# Reviewing a nanobody against a putative Gordonia tellurium resistance protein

A tyrosine on a strand of the target, with two aspartates and a patch of loop phenylalanines nearby, was the landmark of this site. The target was a putative tellurium resistance protein from Gordonia, and the binder was a nanobody. All structures and verdicts on binding here were computed, and none was tested by experiment.

Target sequence: MAARTGLQRVSIGVGWDITPSVANLDLDLAAFALPSTGVVRSDKDFVFFNNLSACDGAIKLTSDAAVFRGWREEMTVDTGALPPDIERVRIAVSSYGGEGPFRQFPAGFVELWDSGAGQLARCDLGIFAEERALVYADLRRDRDRWVIDARGEPHDDLASVARSMGVKV

Starting nanobody: EVQLQASGGGLVQAGGSLRLSCAASRSDFSKLLVGWYRQAPGKQRELVASITSRGGALYPDSVKGRFAISRDNAENTVYLQMNSLKPEDTAVYYCNTRSIDGTGFWGQGTQVTVSS

Co-folded model of the target and the binder:
Amino acid sequence: MAARTGLQRVSIGVGWDITPSVANLDLDLAAFALPSTGVVRSDKDFVFFNNLSACDGAIKLTSDAAVFRGWREEMTVDTGALPPDIERVRIAVSSYGGEGPFRQFPAGFVELWDSGAGQLARCDLGIFAEERALVYADLRRDRDRWVIDARGEPHDDLASVARSMGVKV
Amino acid sequence: EVQLQASGGGLVQAGGSLRLSCAASRSDFSKLLVGWYRQAPGKQRELVASITSRGGALYPDSVKGRFAISRDNAENTVYLQMNSLKPEDTAVYYCNTRSIDGTGFWGQGTQVTVSS
């Protein structure tokens, strides 16, 4: 009988089928470290393409072009290294380039893995074909462990996601 | 309007080096993400390096260890140092930035040609 454990080291990845028609497109991952107020402590806790880490490296975005599991970009979260006042890490994905909506990414996806439990979630972005940005999931502190809350909250763009959590953009 | 211009290309022998420059006439250049991309004839444009406003750099495996991106915010310039060049690196090189509303900004590129 296996005991249920909380999240430890979480990896979130995005990918799609690359063809000539999508050469200048990208899916961007973002993460927000949130205290109980639901707004970032400062803009430094918004991790994205122009701010690659937060919380002393507990949250990191890498695009070293590693193709692990077919990913174009990876966000990592070390839950054990998160500051005590951080209650949630909110994960978002957004579209860059082209006409904007997720439908422009063939077989576009976002998925979540945990170092202990393996693959926990996968979302086909075709479900959100007309959207341009999505709050995908929260990692939430639940007393003595971390758990995942599925989301699916669409936004107009990453700027809208960031504003909803107190980032001045 | 943001417009990043690439320069410094030329003809070089395999194994040689070139240093490309990316500049914009803007006071906020130091706050921009800058990406270097290349496009060979008949090929897709591909990222070869990026640098954040705070200096975090990223590279694909095809150039890692050979290319180095850096920025000089006093001169409003981002550089791409390309070492150990191969004929496969022959391409037009572009620099750009992107906005969190999902749009990108491109300028003219600079030709790099690596001969055998």

Numbering is sequential along each chain and follows no antibody scheme. At the start, the nanobody's CDR3 loop met the target's Tyr96, Asp26, Asp28 and a hydrophobic patch around Phe48, Phe49 and Leu158. CDR1 and CDR2 gathered around the target's Asn50. Each round was built on and compared with the best design so far, called the reference.

## Round 1: T52F and L58I

The CDR2 changes T52F and L58I gave a far poorer predicted binder, and both were dropped. The nanobody's Thr52 had rested against target Asn50 and Leu52, and its Leu58 against target Leu52 and Ser63. The variant could not be placed reliably. A phenyl ring may have been a poor substitute for a small polar side chain, but its effect was not separated from that of the isoleucine.

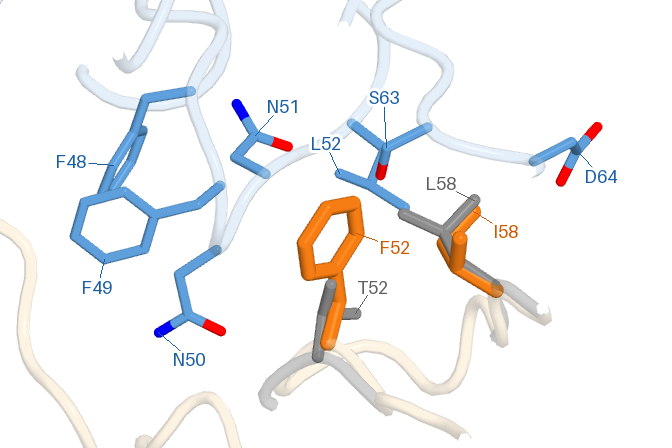
T52F and L58I are overlaid on the reference pose near target Asn50, Leu52 and Ser63, with old side chains gray, new ones orange and target residues blue. In every panel, a dashed line is a polar contact in that particular model; a bond that most other predictions lack is treated as absent in the text.

## Round 2: I100F

With I100F in CDR3, the nanobody was much less likely to bind, by the model. Ile100 had nestled among target Phe48, Phe49, Leu158, Ala159 and Val169, and shared a main-chain hydrogen bond with Ala159. No dependable complex emerged with phenylalanine. Since both residues are hydrophobic, the size or rigid shape of the ring was the likely problem.

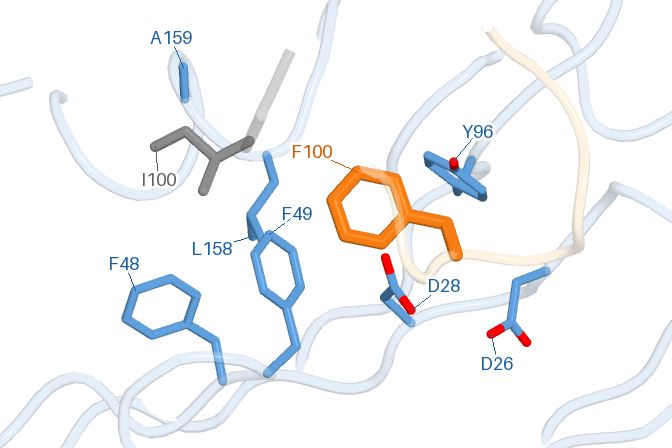
I100F is overlaid on the reference pose among target Phe48, Phe49, Leu158 and Ala159.

## Round 3: L33A, R54Q and T103D

Combining L33A, R54Q and T103D, one in each CDR, left the design about as likely to bind, by the model, and none was retained. Ala33 kept the leucine's contacts with target Phe49 and Asn50. Gln54 removed a positive charge from beside target Lys44 but found no lasting partner, while Asp103 only grazed target Tyr96, as the threonine had. Neither the relief of that like-charge pairing nor new contacts elsewhere with target Ile18, Asn24 and Asn50 produced a net gain.

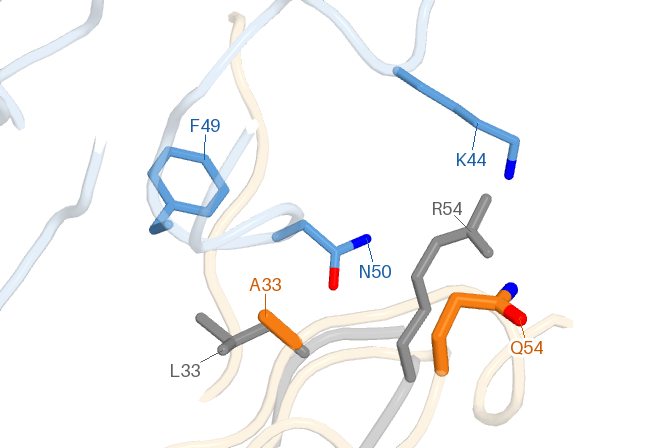
L33A and R54Q are shown with target Lys44, Phe49 and Asn50.

## Round 4: R98M

The CDR3 change R98M made a much poorer predicted binder. Arg98 had formed salt bridges with target Asp26 and Asp28 while lying against Phe49 and Tyr96. Methionine offers a long, flexible chain but no charge, and the variant had no convincing placement. The two aspartates probably needed a positive partner.

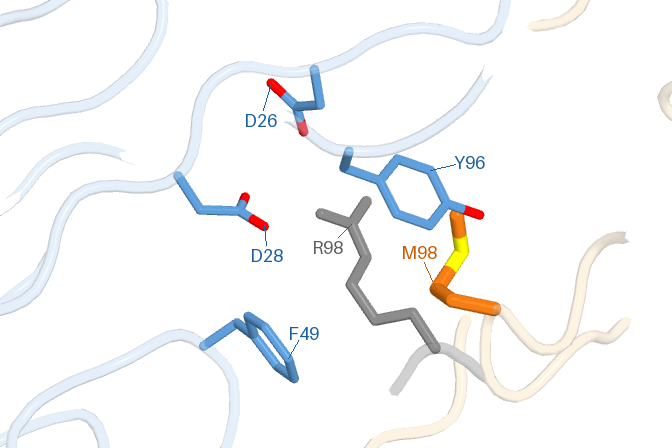
R98M is overlaid on the reference pose beside target Asp26, Asp28, Phe49 and Tyr96.

## Round 5: G104W

G104W, further along CDR3, left the design far less likely to bind, by the model. Gly104 had only brushed target Tyr96, and with tryptophan the arrangement of the complex became uncertain. The large indole may have exceeded the room available beside the tyrosine.

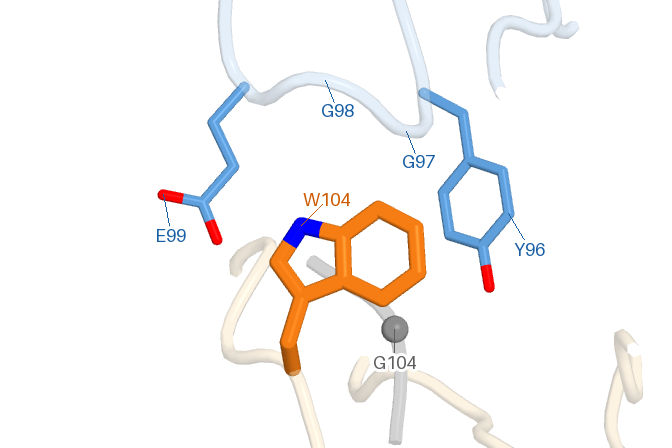
G104W is shown with target Tyr96, Gly97, Gly98 and Glu99.

## Round 6: I100S

A far poorer predicted binder resulted from I100S. Isoleucine had covered the target's hydrophobic patch, including Phe48, Phe49 and Leu158, whereas the serine variant found no settled position. A short polar side chain presumably left too much of that surface unfilled. Together with I100F, this suggested that both hydrophobicity and shape mattered.

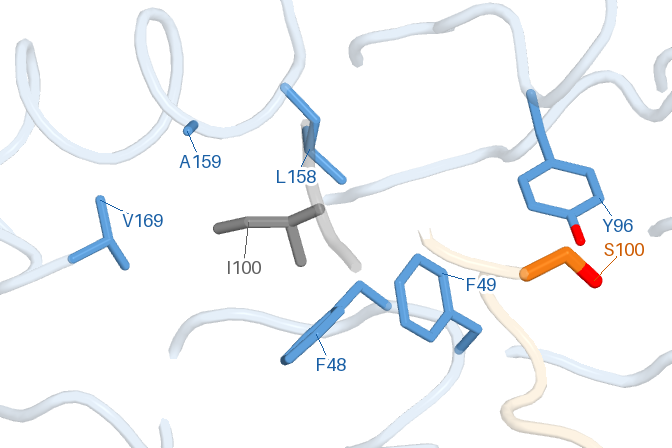
I100S is overlaid on the reference pose near target Phe48, Phe49, Leu158, Ala159 and Val169.

## Round 7: T52V

By the model, T52V made the nanobody much less likely to bind. Thr52 had sat against target Asn50 and Leu52, and no trustworthy complex was obtained with valine. The two side chains are nearly the same shape, with a methyl replacing a hydroxyl. That hydroxyl may therefore have mattered, although the contacts showed no hydrogen bond from it to the target.

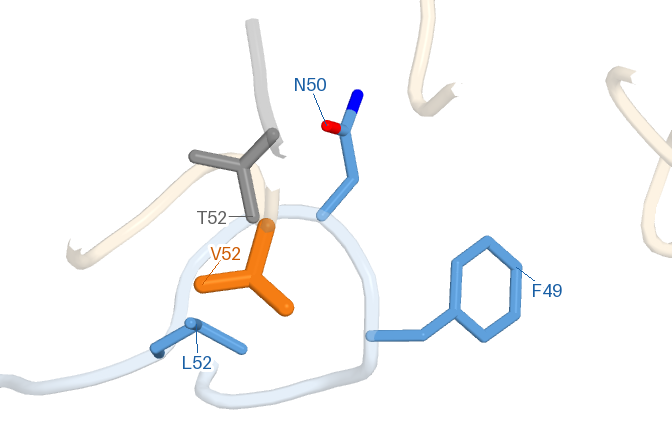
T52V is overlaid on the reference pose beside target Phe49, Asn50 and Leu52.

## Round 8: S53T and D101Y

Pairing S53T in CDR2 with D101Y in CDR3 produced a much poorer predicted binder. Ser53 had made a backbone hydrogen bond to target Asn50, and Asp101 had scarcely reached target Asp157. The variant could not be docked with confidence. Both changes added bulk and one removed a charge, so this round alone could not assign the loss.

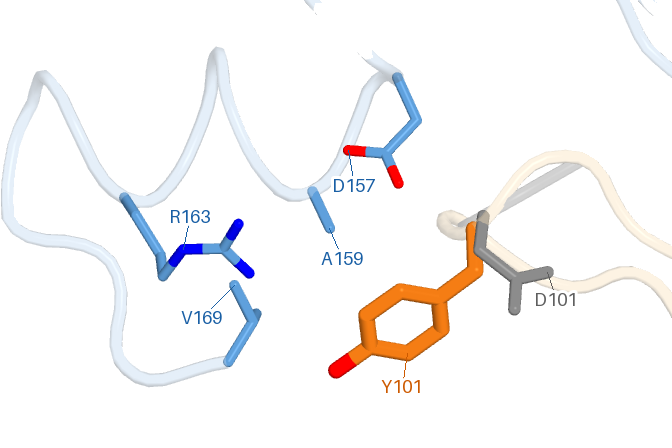
D101Y is shown with target Asp157, Ala159, Arg163 and Val169.

## Round 9: S53T

S53T on its own was far less likely to bind, by the model, and the starting design remained the reference. The serine's backbone bond to target Asn50 could in principle have survived, yet no reliable pose did. Threonine's extra methyl may have crowded the loop or shifted its backbone. This change was enough to account for the previous round, leaving the effect of D101Y unknown.

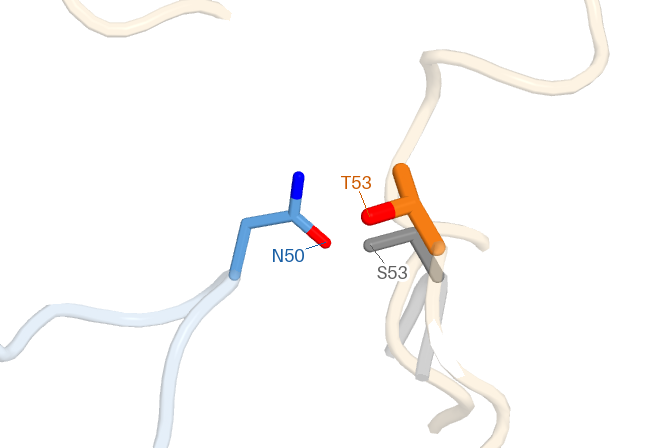
S53T is shown next to target Asn50.

## Round 10: R98K

R98K yielded a better predicted binder, which became the reference. Lysine preserved the salt bridges to target Asp26 and Asp28 and the contacts with Phe49 and Tyr96. Around it, the nanobody's Ser99 and Gly104 gained backbone hydrogen bonds to target Tyr96. Its Ile100 traded contact with target Phe49 for Phe46 and lost the main-chain bond to Ala159, while its Gln44 lost a bond to target Thr19.

Set against methionine, the result supported a need for positive charge. The smaller charged tip of lysine may also have let CDR3 settle more comfortably than arginine did.

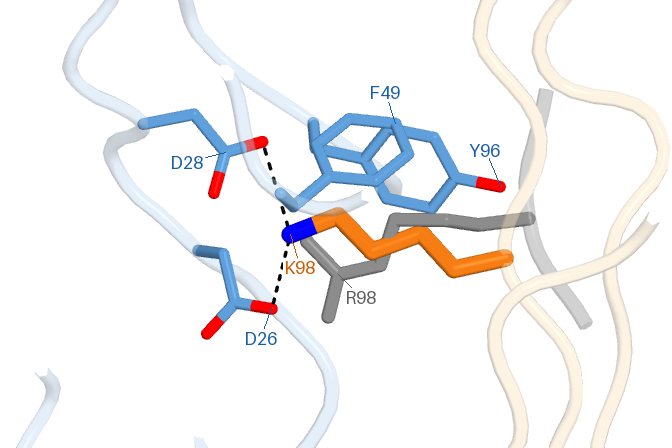
R98K is shown with target Asp26, Asp28, Phe49 and Tyr96.

## Round 11: L33A, S99F and I100L

Together, L33A, S99F and I100L made the design far more likely to bind, by the model, and all three entered the reference. Leu100 kept the isoleucine's contacts with target Phe46, Leu158, Ala159 and Val169, added Phe48 and Phe49, and made main-chain hydrogen bonds with Leu158 and Ala159. Ala33 touched target Asn50 as well as Phe49. Phe99 only skimmed target Phe49 and lacked the serine's backbone bond to Tyr96.

Elsewhere, the nanobody's Tyr37 gained a hydrogen bond to target Asp26. Its Asn96 and Thr97 bonded to target Tyr96, while its Gly104 ceased to. The fuller fit of leucine was a plausible source of the gain, but no change was isolated.

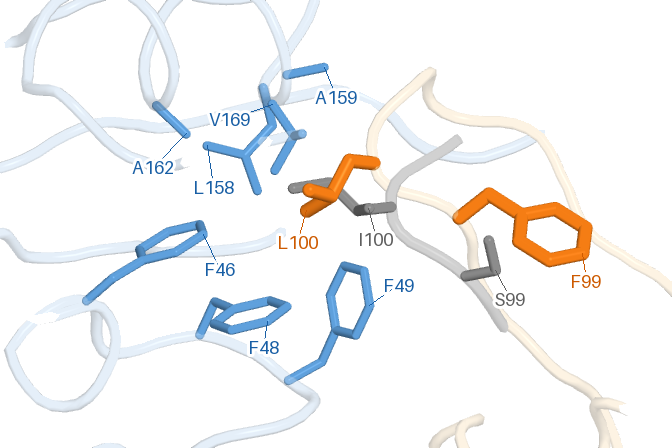
I100L and S99F are shown with target Phe46, Phe48, Phe49, Leu158, Ala159 and Val169.

## Round 12: N96Y and T103V

The CDR3 pair N96Y and T103V was a far poorer predicted binder and was set aside. The nanobody's Asn96 had hydrogen-bonded to the target's Tyr96, which its replacement hardly touched. Val103 remained as peripheral as the threonine. Hydrogen bonds also disappeared from the nanobody's Tyr37, Thr97 and Gly102 to target Asp26, Tyr96 and Gly97, respectively. One or both changes may have disturbed how the loop was seated.

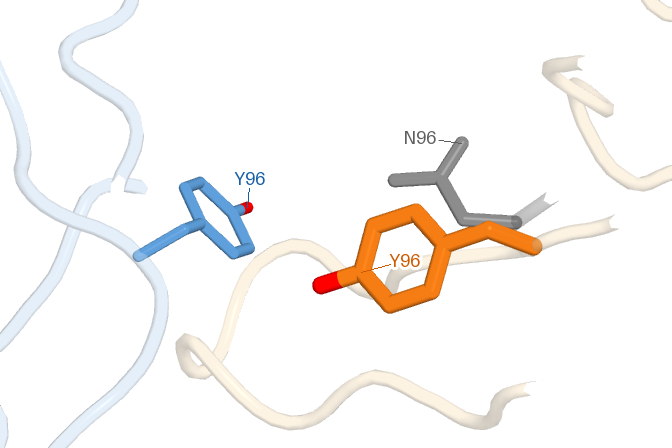
The nanobody's N96Y is shown beside the target's Tyr96.

## Round 13: T103W

After T103W, the design was much less likely to bind, by the model. Thr103 had made only glancing contact with target Tyr96, yet the tryptophan variant had no well-defined placement. The contacts did not explain so large a loss, though crowding by the ring was one possibility.

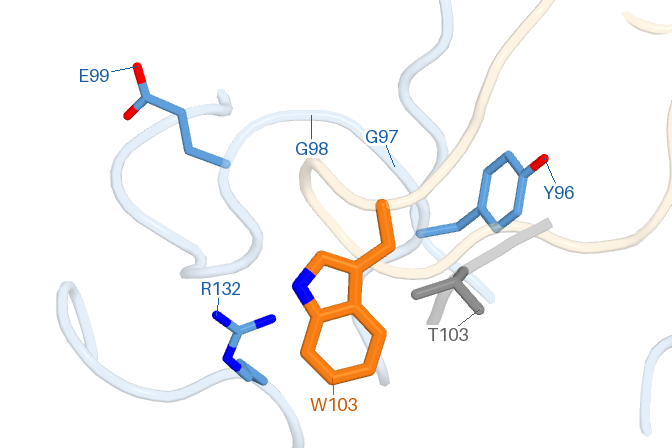
T103W is overlaid on the reference pose near target Tyr96, Gly97, Glu99 and Arg132.

## Round 14: K98W

K98W turned the reference into a far poorer predicted binder and was discarded. Lys98 had paired with target Asp26 and Asp28 and lain along Phe49 and Tyr96. Tryptophan might suit aromatic neighbors, but it cannot form salt bridges, and no credible complex appeared. As with methionine, lost charge was the likely cause, perhaps compounded by bulk.

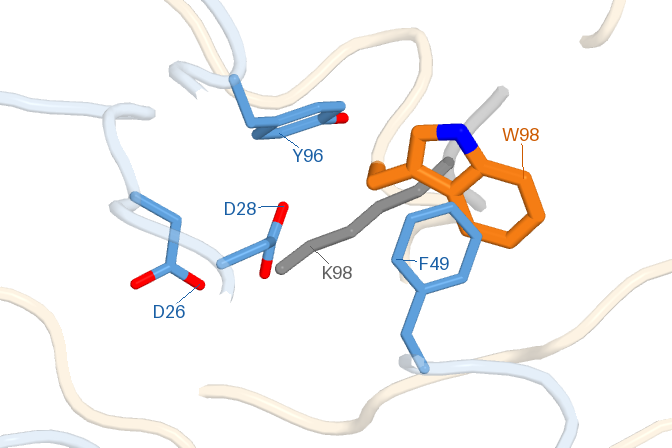
K98W is overlaid on the reference pose with target Asp26, Asp28, Phe49 and Tyr96.

## Round 15: T52S, S53D and L100F

The variant carrying T52S, S53D and L100F was far less likely to bind, by the model, so the reference stood. The nanobody adopted a different pose, with positions 52 and 53 leaving target Asn50. Ser52 instead lay against target Tyr96 and made a backbone bond to it, while Asp53 sat near the like charge of target Asp26. Phe100 stayed on the hydrophobic patch but lost target Phe49 and the main-chain bonds to Leu158 and Ala159. Any of the three could have contributed.

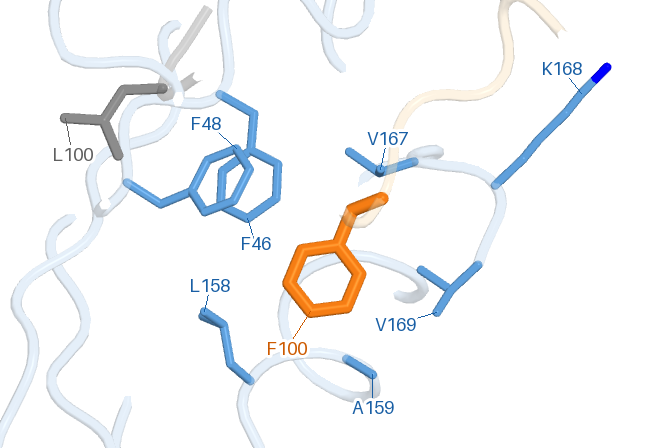
L100F is shown near target Phe46, Phe48, Leu158 and Val169, with the reference nanobody overlaid on the new pose.

## Round 16: T103N and G104L

T103N with G104L gave a better predicted binder, and both were carried into the reference. Leu104 lay against target Leu25, Tyr96 and Gly97, where glycine had offered almost nothing. Asn103, like the threonine, only brushed target Tyr96. In the framework, Arg45 gained contact with target Ala23, and Trp106 bonded to the backbone of target Asn24. Hydrogen bonds from the nanobody's Tyr37, Asn96 and Thr97 were lost.

The new packing probably outweighed those losses, with leucine fitting where tryptophan apparently had not. However, a contribution from Asn103 could not be excluded, and tryptophan had been tried on an earlier reference.

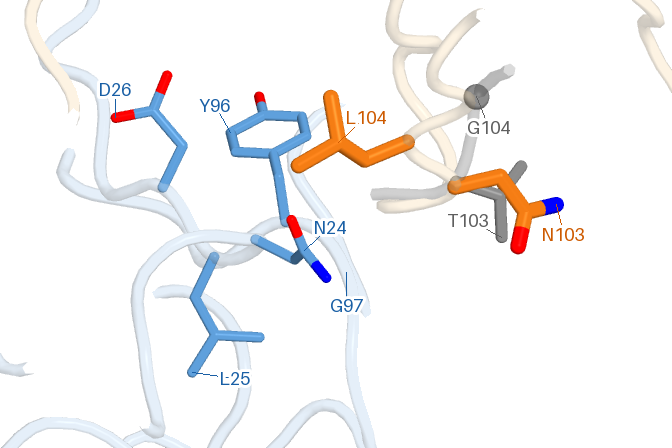
G104L and T103N are shown with target Asn24, Leu25, Asp26, Tyr96 and Gly97.

## Round 17: L32Y and G102D

Introducing L32Y in CDR1 and G102D in CDR3 made binding much less likely, by the model, and neither was kept. Leu32 had lain at the fringe of target Asn50, while Gly102 had shared a main-chain hydrogen bond with target Gly97. The variant could not be positioned with any certainty. That bond may have depended on glycine's backbone freedom, but the new tyrosine could also have been responsible.

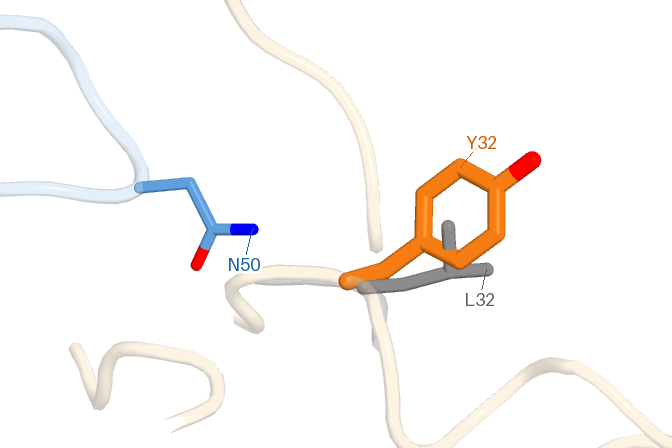
L32Y is overlaid on the reference pose beside target Asn50.

## The design with L33A, R98K, S99F, I100L, T103N and G104L

The best design was the reference from round 16. It was a far better predicted binder than the starting nanobody and had a confidently modelled interface.

Final nanobody: EVQLQASGGGLVQAGGSLRLSCAASRSDFSKLAVGWYRQAPGKQRELVASITSRGGALYPDSVKGRFAISRDNAENTVYLQMNSLKPEDTAVYYCNTKFLDGNLFWGQGTQVTVSS

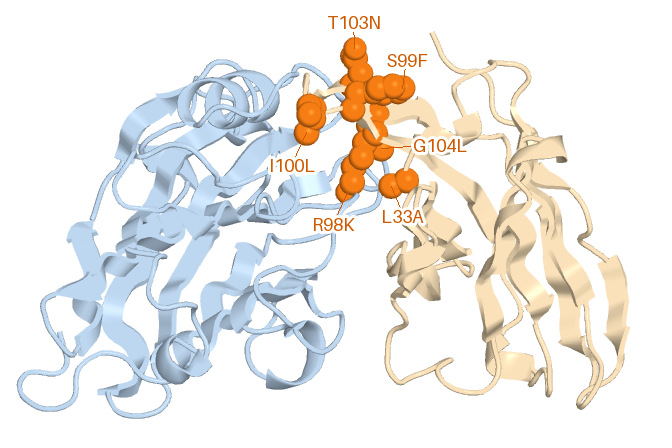
The whole final complex is shown with the target pale blue, the nanobody pale orange and the side chains that differ from the start as orange spheres.

## What this target wanted from a binder

The predictions favored an interface anchored by CDR3. Nanobody position 98 needed a positive charge for target Asp26 and Asp28, with lysine preferred over arginine. Position 100 suited a branched aliphatic side chain on the target's patch of Phe46, Phe48, Phe49, Leu158, Ala159 and Val169. The best design had leucine there and another at position 104, against target Leu25 and Tyr96, although each arrived alongside other changes. Its Gly102 kept the main-chain bond to target Gly97.

Around target Asn50, the predictions favored leaving the nanobody's Thr52 and Ser53 alone, since even close substitutes fared badly, while alanine was acceptable at position 33. They argued against an uncharged residue at 98, serine or phenylalanine at 100, and tryptophan at 103 or 104, where sparse contact proved a poor guide to what a position would tolerate.